The target is an FeS cluster biogenesis domain-containing protein from a Candidatus Bathyarchaeota archaeon: MVEVNLTARALERLKEKGFKTFKLEVVEETYEWTPCCGIGDACVTVPRVKVKGGEGGLEDVKFHVEGVTIYVEPKLLSMVEGGLTIDVNEFGELDFKGLRLNPSFTIRNY

The starting design is a minibinder of 94 residues: GYEFEYRIFYLRHRGIPYKYEAMTLRDENGRIVDMLVPIRAVEAPEDAYQIFNLRIEDGRVVEMRIDRVAIPLPRELLEAVIDALLREYYAELQ

Structure prediction before any mutation:
């Protein structure tokens, strides 16, 4: 069973949107890269956590934490090691401690 | 062949926090030859970033291309990011 924790800073950040219910999901961002060194075309895929206001779907796992409801995509839960702590870093970005998100790098057609 | 590395960095520029990412290629001798660097303000929309492609030789940027501009960023910020990256990867012990 995965534990989900929410720091005071993260709670405040999420409540700034005016919602009491959120969904966490993994989205993949793809960067097309033609390195100047001439190795050909490359592709980098970076998994990221997206936070959306509102309820999740039937397949999402629901957590109640500090008066907030958090739906978590099963794919995201599979990437958690130990437990998930949602915090805010010193630069003001949400920080998801306990997640292992690994970029991939592929050279196309070479 | 080449080795790929991905790192996330932050800095404050004129009070505004920015996130920049370094997608780095190293050759067989461990030398950095290329970087792809997305940059955005932390508070900007997730897709509002500018991407730079840098060719690097002997710890110096020898070519720069702008691959994407969603929201233009100040030139001074770009220069600060490049300087910070070079210090991170080429801190001189002279």

The site spans several target strands and their loops. On one side, target Tyr31, Trp33, Val44 and Phe105 offer an aromatic and hydrophobic surface, near a loop bearing Pro35, Cys36 and Cys37. On the other, target Phe91 lies among the polar Asn89, Glu90 and Glu93. The binder meets both mainly with its own strands.

All structures and outcomes here are computed, and none is confirmed by experiment. Each variant is built on and compared with the reference, the best design so far, which at first is the starting design.

Up, down or flat: how does changing binder leucine 11 to phenylalanine affect predicted binding?

Prediction: Flat. Either side chain at this first-strand position only grazes target Phe91, so the ring adds little. Some packing elsewhere is lost at target Trp33 and gained at Tyr31, and the reference keeps its leucine.

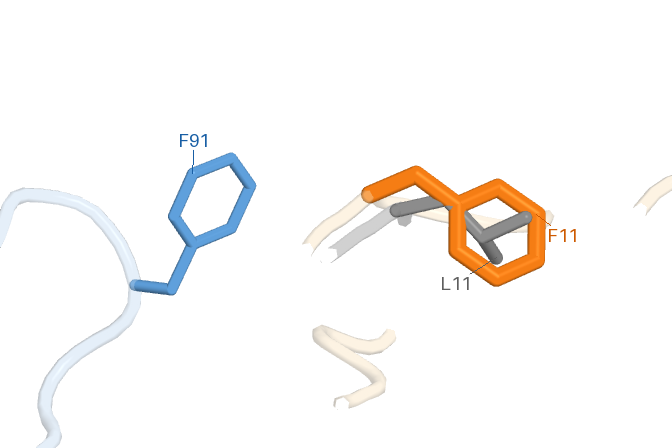
Leucine 11 to phenylalanine beside target Phe91, with the old side chain in gray, the new one in orange and the target in blue. In every panel, a dashed line is a polar contact in that particular model; the description keeps to bonds found in a majority of the models.

Compare the reference with a variant changing binder tyrosine 10 to histidine and methionine 23 to glutamate: which is predicted to bind more tightly?

Prediction: The reference, by a wide margin. Binder Tyr10, on the first strand, hydrogen-bonds to target Asn89 and Glu93 and lies against Phe91. Binder Met23, on the second, covers target Tyr31, Trp33 and Val44. The variant cannot be placed reliably on the target, so its contacts are unknown. A shorter ring at 10 or a charge on a hydrophobic surface at 23 could each be responsible.

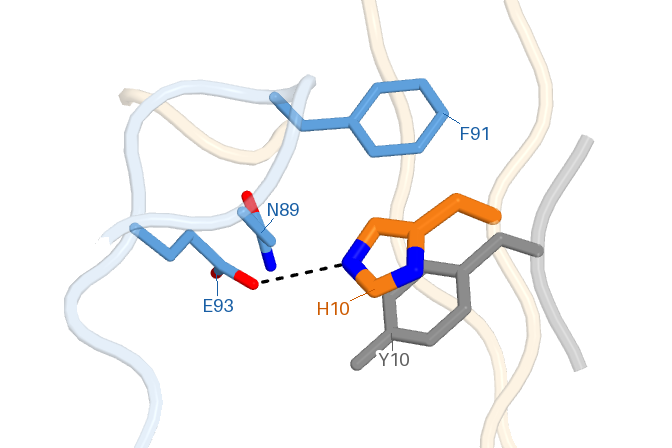
Tyrosine 10 to histidine, with target Asn89, Phe91 and Glu93.

Imagine a binder that differs from the reference only by aspartate 34 to serine. How would its modelled affinity compare?

Prediction: Roughly unchanged, so aspartate stays. On the third strand, binder Asp34 hydrogen-bonds to target Trp33 and the backbone of Cys36 and Cys37, and touches Pro35. Serine gives up the loop contacts but keeps the bond to Trp33, which suggests that those loop contacts are dispensable.

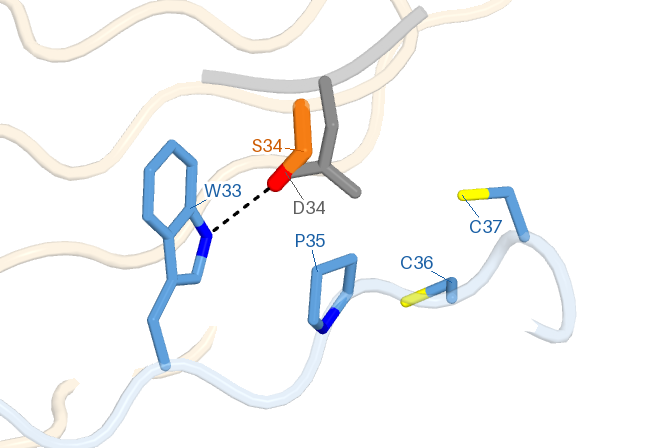
Aspartate 34 to serine, with target Trp33, Pro35, Cys36 and Cys37.

What is the expected outcome of changing binder phenylalanine 4 to arginine?

Prediction: Probably diminished binding, and the substitution is dropped. From the first strand, binder Phe4 rests against target Trp33, Val44 and Phe105. Arginine keeps Phe105 and reaches Ile107, but leaves Trp33 and Val44. Its charged tip is likely a poor match for this nonpolar patch.

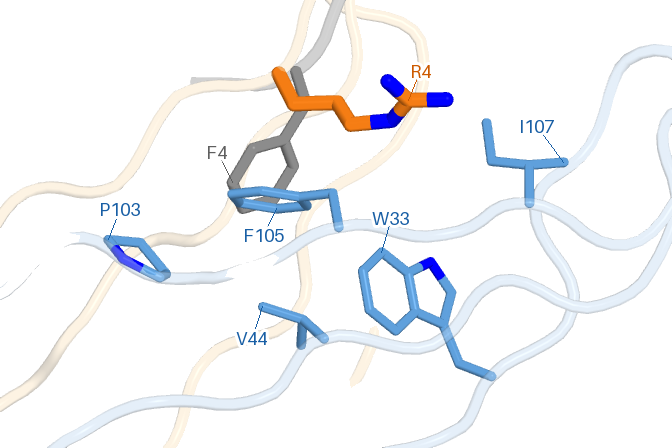
Phenylalanine 4 to arginine, with target Trp33, Val44, Pro103, Phe105 and Ile107.

If we change binder phenylalanine 4 to methionine, should we expect an improvement?

Prediction: Yes, improvement is expected, and this variant becomes the reference. Met4 retains target Trp33 and Phe105 while trading Val44 for Ala42 and Ile107. Binder Tyr6 also gains target Phe105, and binder Leu25 shifts from target Trp33 and Phe105 to Ile39. A flexible, uncharged chain may follow this surface better than a rigid ring.

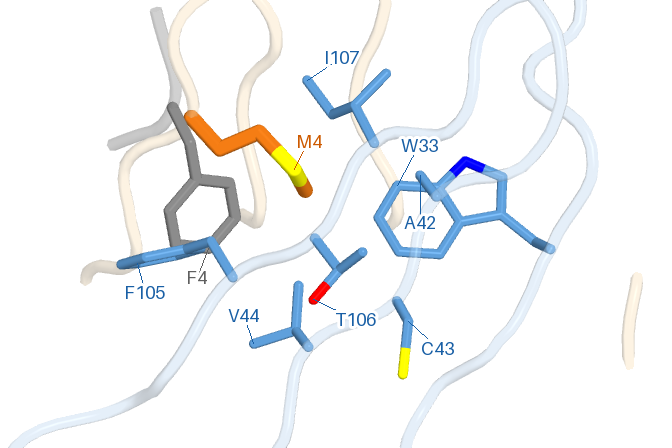
Phenylalanine 4 to methionine, with target residues including Trp33, Ala42, Val44, Phe105 and Ile107.

May I ask whether changing binder arginine 55 to aspartate is bad news for predicted binding?

Prediction: No, neither good nor bad, and the reference stands. Binder Arg55, on the fourth strand, touches target Cys36 and Cys37, whereas aspartate reaches only Cys36. Binder Asp34 and Asn53 also lose hydrogen bonds to that cysteine's backbone. Neither those bonds nor the positive charge appears essential.

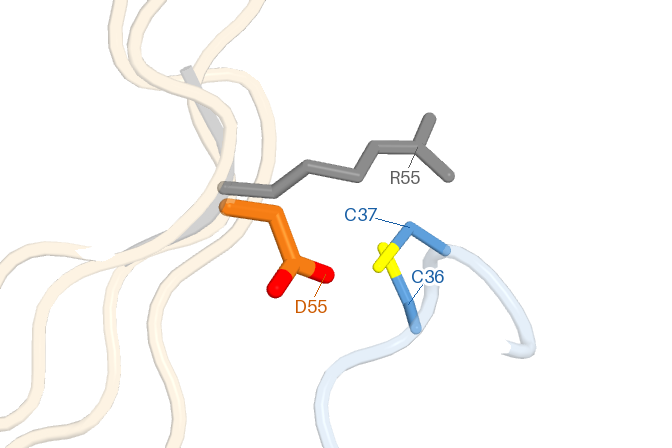
Arginine 55 to aspartate, with target Cys36 and Cys37.

Up, down or flat: where does predicted binding go with binder aspartate 34 to methionine and leucine 36 to tryptophan?

Prediction: Sharply down, and neither is kept. On the third strand, binder Trp36 adds target Val44 and Val46 to leucine's contacts with Tyr31 and Trp33. However, binder Met34 cannot preserve aspartate's hydrogen bonds, and binder Met4 loses target Trp33 and Ile107. Lost polar pairing, crowding by the large ring, or both may outweigh the added packing.

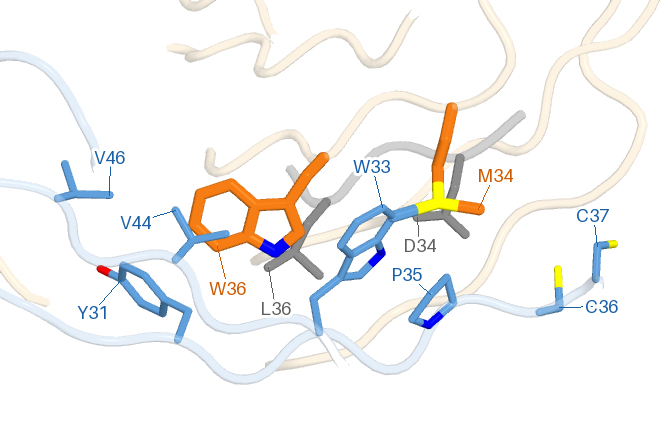
Leucine 36 to tryptophan and aspartate 34 to methionine, with target residues including Tyr31, Trp33, Pro35, Val44 and Val46.

Which is modelled to bind more tightly, the reference or a variant changing binder tyrosine 10 to lysine and lysine 19 to methionine?

Prediction: The reference, by far. Binder Lys10 still touches target Phe91 and forms a salt bridge with Glu93, but tyrosine's hydrogen bond to Asn89 is gone. On the second strand, binder Met19 loses lysine's own bridge to Glu93 and finds no lasting partner. Relocating the positive charge apparently cannot replace the original network, though the two effects cannot be separated.

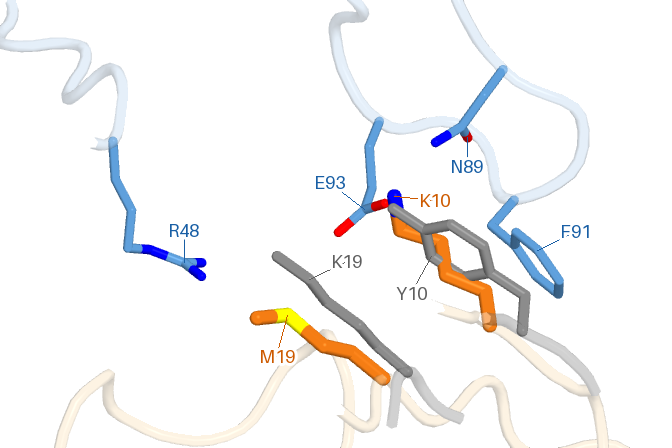
Tyrosine 10 to lysine and lysine 19 to methionine, with target Arg48, Asn89, Phe91 and Glu93.

Suppose the binder differs from the reference only by aspartate 34 to isoleucine. How would its computed affinity compare?

Prediction: Lower than the reference, which stays. Isoleucine leans on target Trp33 but loses the Pro35 contact and the hydrogen bonds to Trp33 and the Cys36 backbone. Since serine keeps the Trp33 bond and is tolerated, that bond is the likeliest important loss. The indole NH of tryptophan needs an acceptor, which a hydrocarbon cannot supply.

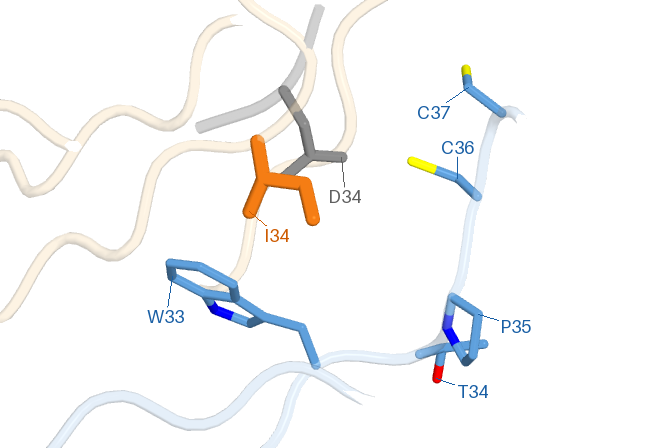
Aspartate 34 to isoleucine, with target Trp33, Thr34, Pro35, Cys36 and Cys37.

What outcome is expected from changing binder arginine 55 to histidine and isoleucine 56 to phenylalanine?

Prediction: Probably improved binding, and both substitutions join Met4 in the reference. Binder His55 touches target Cys36 and Cys37 just as arginine does, while its fourth-strand neighbour at 56 has no persistent target contact before or after. Elsewhere contacts are only lost, including those of binder Asn53 with target Cys36. The contacts do not explain the gain, and neither substitution can take the credit alone.

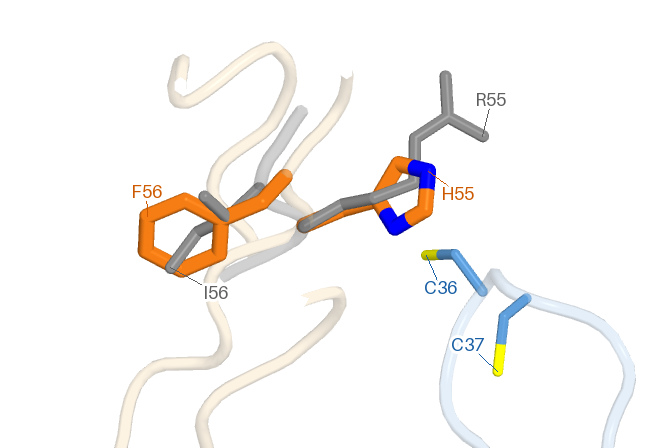
Arginine 55 to histidine and isoleucine 56 to phenylalanine, with target Cys36 and Cys37.

If we introduce aspartate 34 to phenylalanine and leucine 36 to serine, should we expect the binder to improve?

Prediction: No, expect a steep decline, so the pair is set aside. Binder Phe34 lies against target Trp33 and Pro35 without aspartate's hydrogen bonds. Binder Ser36 still meets Trp33 but, unlike leucine, falls short of target Tyr31. Placing a nonpolar group at a hydrogen-bonding position and a small polar one at a packing position plausibly harms both.

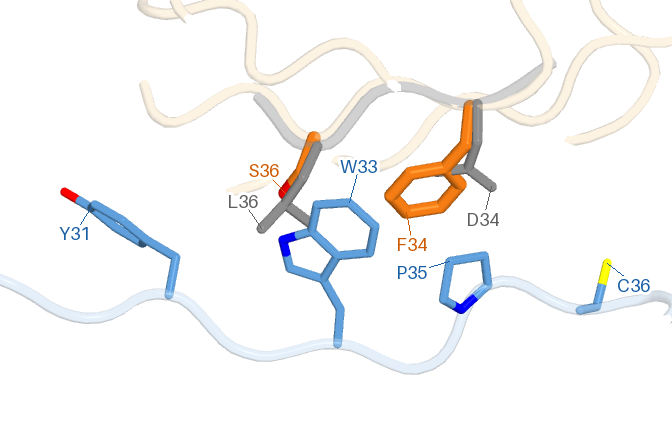
Aspartate 34 to phenylalanine and leucine 36 to serine, with target Tyr31, Trp33, Pro35 and Cys36.

If you don't mind my asking, is changing binder methionine 4 to arginine and valine 42 to alanine bad news for predicted binding?

Prediction: Yes, it is bad news, and the reference holds. Binder Arg4 gains a hydrogen bond to the backbone of target Phe105 but abandons Trp33 and Ala42. In a binder loop, alanine at 42 only brushes target Glu93, where valine sits snugly, and binder Arg40 moves its salt bridge from target Glu93 to Glu29. The result echoes the earlier arginine at 4, although the alanine may contribute.

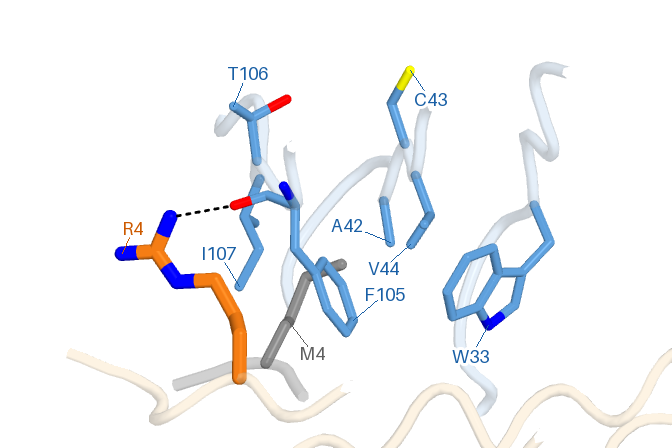
Methionine 4 to arginine, with target residues including Trp33, Ala42, Phe105 and Ile107.

Up, down or flat: what does binder isoleucine 51 to glutamate do to modelled binding?

Prediction: Flat, so isoleucine remains. This fourth-strand residue rests on target Tyr31, which glutamate scarcely reaches, while binder Met23 regains target Trp33. The isoleucine contact may be minor, or the shift may offset its loss.

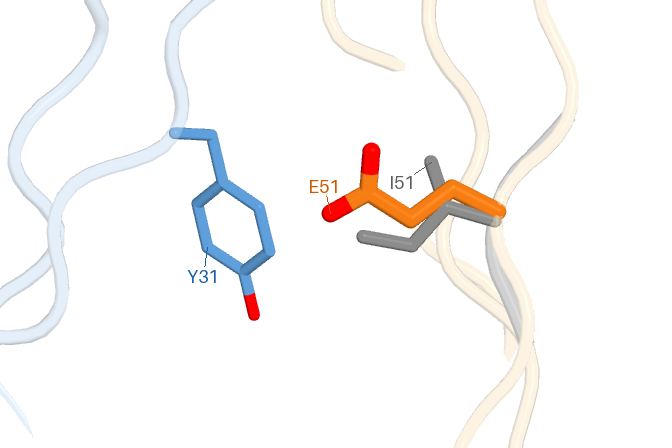
Isoleucine 51 to glutamate, with target Tyr31.

Compare the reference with a variant changing binder alanine 70 to lysine and leucine 93 to serine: which is expected to bind more tightly?

Prediction: Neither; they look equivalent, and the reference is retained. Binder position 70 is in a loop and 93 is in the helix, and neither engages the target consistently in either form. A new hydrogen bond from binder Arg68 to the backbone of target Glu32 brings no evident benefit.

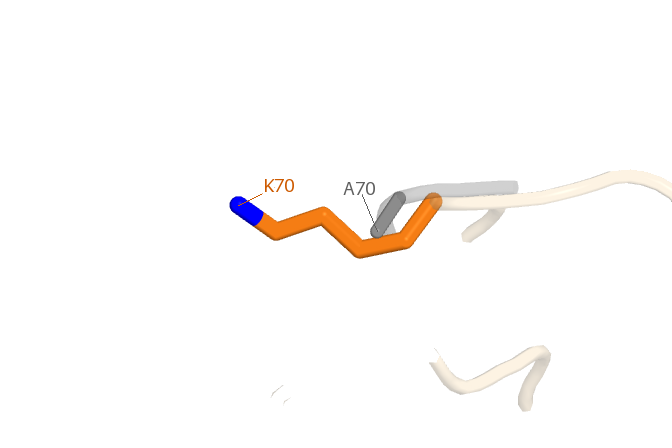
Alanine 70 to lysine, with no target residue near enough to be drawn.

Imagine the binder with arginine 12 changed to phenylalanine and leucine 25 to tryptophan. How would its predicted affinity compare?

Prediction: Much lower than the reference, so neither carries forward. On the first strand, binder Phe12 keeps target Phe91 but loses arginine's hydrogen bond to the Glu90 backbone. On the second, binder Trp25 extends beyond leucine's partners, target Pro35 and Ile39, to Trp33, Ala42 and Ile107. Meanwhile binder Met4 loses target Ala42, and binder Asp34 loses its bond to Trp33. The bulky ring may be displacing useful neighbours, but it is not tested alone.

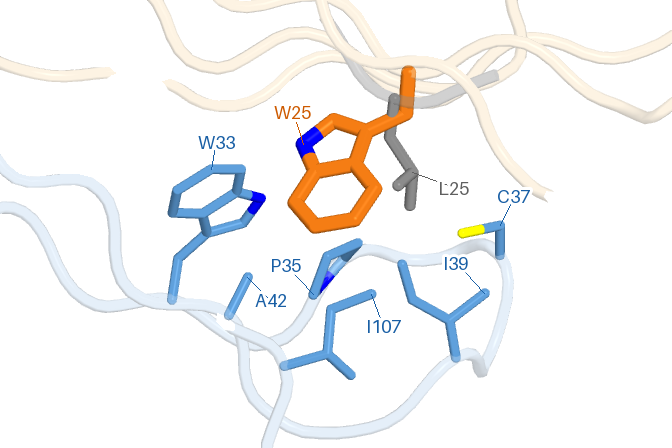
Leucine 25 to tryptophan, with target Trp33, Pro35, Cys37, Ile39, Ala42 and Ile107.

What is the expected outcome of binder arginine 12 to tryptophan together with arginine 14 to glutamate?

Prediction: Probably unchanged binding, leaving the reference in place. Binder Trp12 stays against target Phe91 without the bond to the Glu90 backbone, suggesting that this bond can be spared. Binder position 14, in a loop, makes no stable target contact with either charge.

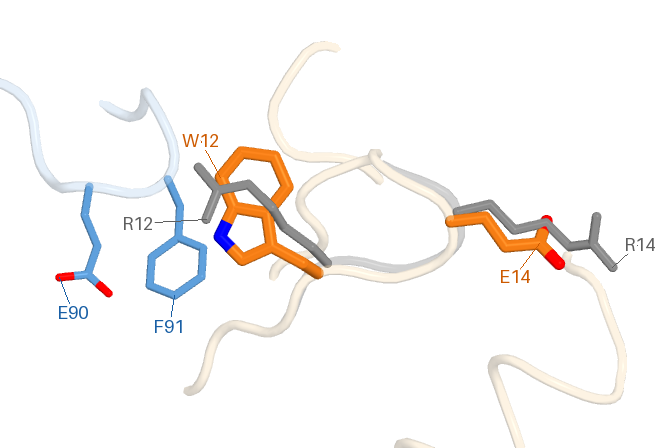
Arginine 12 to tryptophan and arginine 14 to glutamate, with target Glu90 and Phe91.

If we pair arginine 12 to tryptophan with glutamate 46 to aspartate, should we expect the binder to improve?

Prediction: No, expect no meaningful change, and neither is adopted. Binder Trp12 again keeps target Phe91 and forfeits the Glu90 bond. Shortening binder loop residue 46 removes only a glancing contact with target Lys50, which probably contributes little.

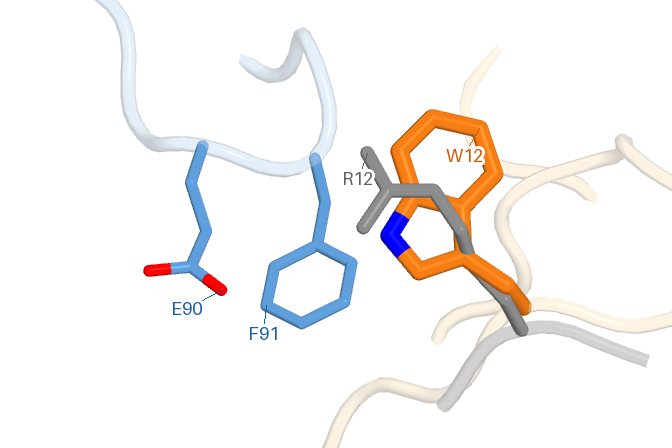
Arginine 12 to tryptophan, with target Glu90 and Phe91.

Might I ask whether binder aspartate 34 to histidine is bad news for computed binding?

Prediction: Yes, it is, and aspartate stays. Histidine keeps the contact with target Pro35 but bonds to neither Trp33 nor the Cys36 backbone. Polarity alone seems insufficient here: the side chain probably needs the size and geometry to present an acceptor to Trp33.

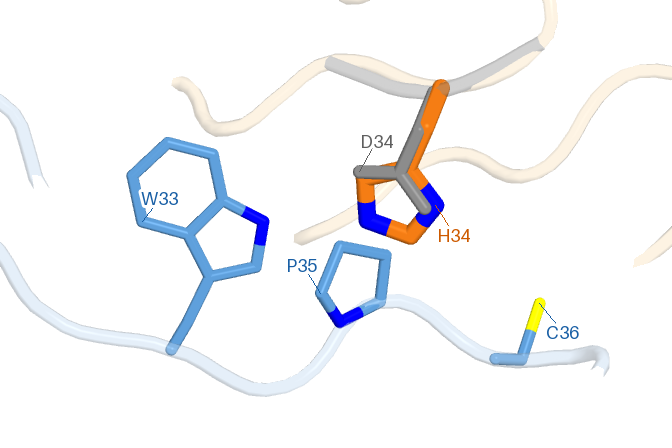
Aspartate 34 to histidine, with target Trp33, Pro35 and Cys36.

Up, down or flat: how does binder arginine 12 to tryptophan, on its own, affect predicted binding?

Prediction: Flat, and arginine remains. Tryptophan preserves the packing against target Phe91 and drops the hydrogen bond to the Glu90 backbone. With no second substitution to mask its effect, this is the clearest sign that position 12 needs neither that bond nor a charge.

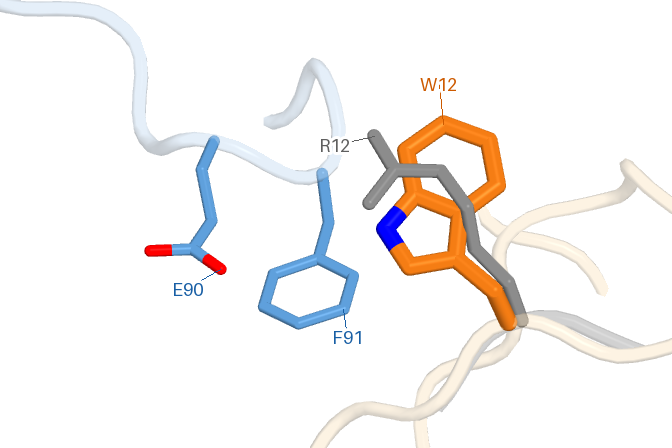
Arginine 12 to tryptophan beside target Glu90 and Phe91.

The best design overall, predicted to bind better than the start, carries phenylalanine 4 to methionine, arginine 55 to histidine and isoleucine 56 to phenylalanine: GYEMEYRIFYLRHRGIPYKYEAMTLRDENGRIVDMLVPIRAVEAPEDAYQIFNLHFEDGRVVEMRIDRVAIPLPRELLEAVIDALLREYYAELQ

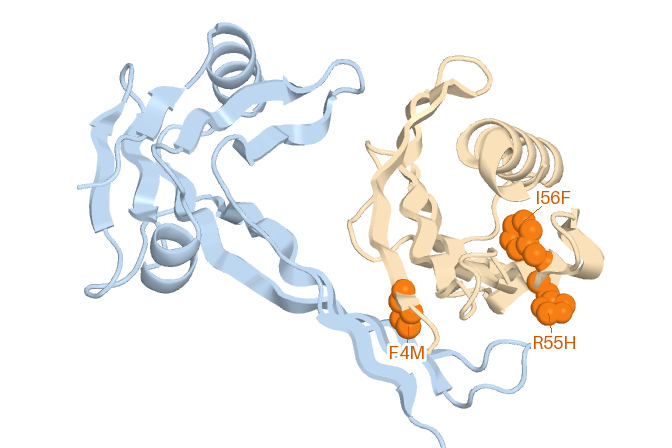
The final complex, with the target in pale blue, the binder in pale orange and the side chains that differ from the start as orange spheres.

The predictions favor a binder that surrounds target Trp33 and its hydrophobic neighbours with moderately sized nonpolar side chains. At binder position 4, methionine is preferred to phenylalanine, and arginine is best avoided. Binder Met23, Leu25 and Leu36 complete this surface. Variants with glutamate at 23, tryptophan at 25 or 36, or serine at 36 fare much worse, though each carries a second substitution. Binder position 34 appears to need a small hydrogen-bond acceptor for target Trp33, either aspartate or serine, and every variant modelled without that bond declines.

Around target Asn89, Phe91 and Glu93, the predictions favor keeping binder Tyr10 for its ring and hydroxyl and Lys19 for its salt bridge, again on the evidence of paired substitutions. By the target's cysteine-bearing loop they favor binder His55 together with Phe56, for reasons the contacts leave open. Binder positions 11, 12, 14, 46, 51, 70 and 93 tolerate the substitutions tried, so they look like safer places for variation than the central packing and hydrogen-bonding positions.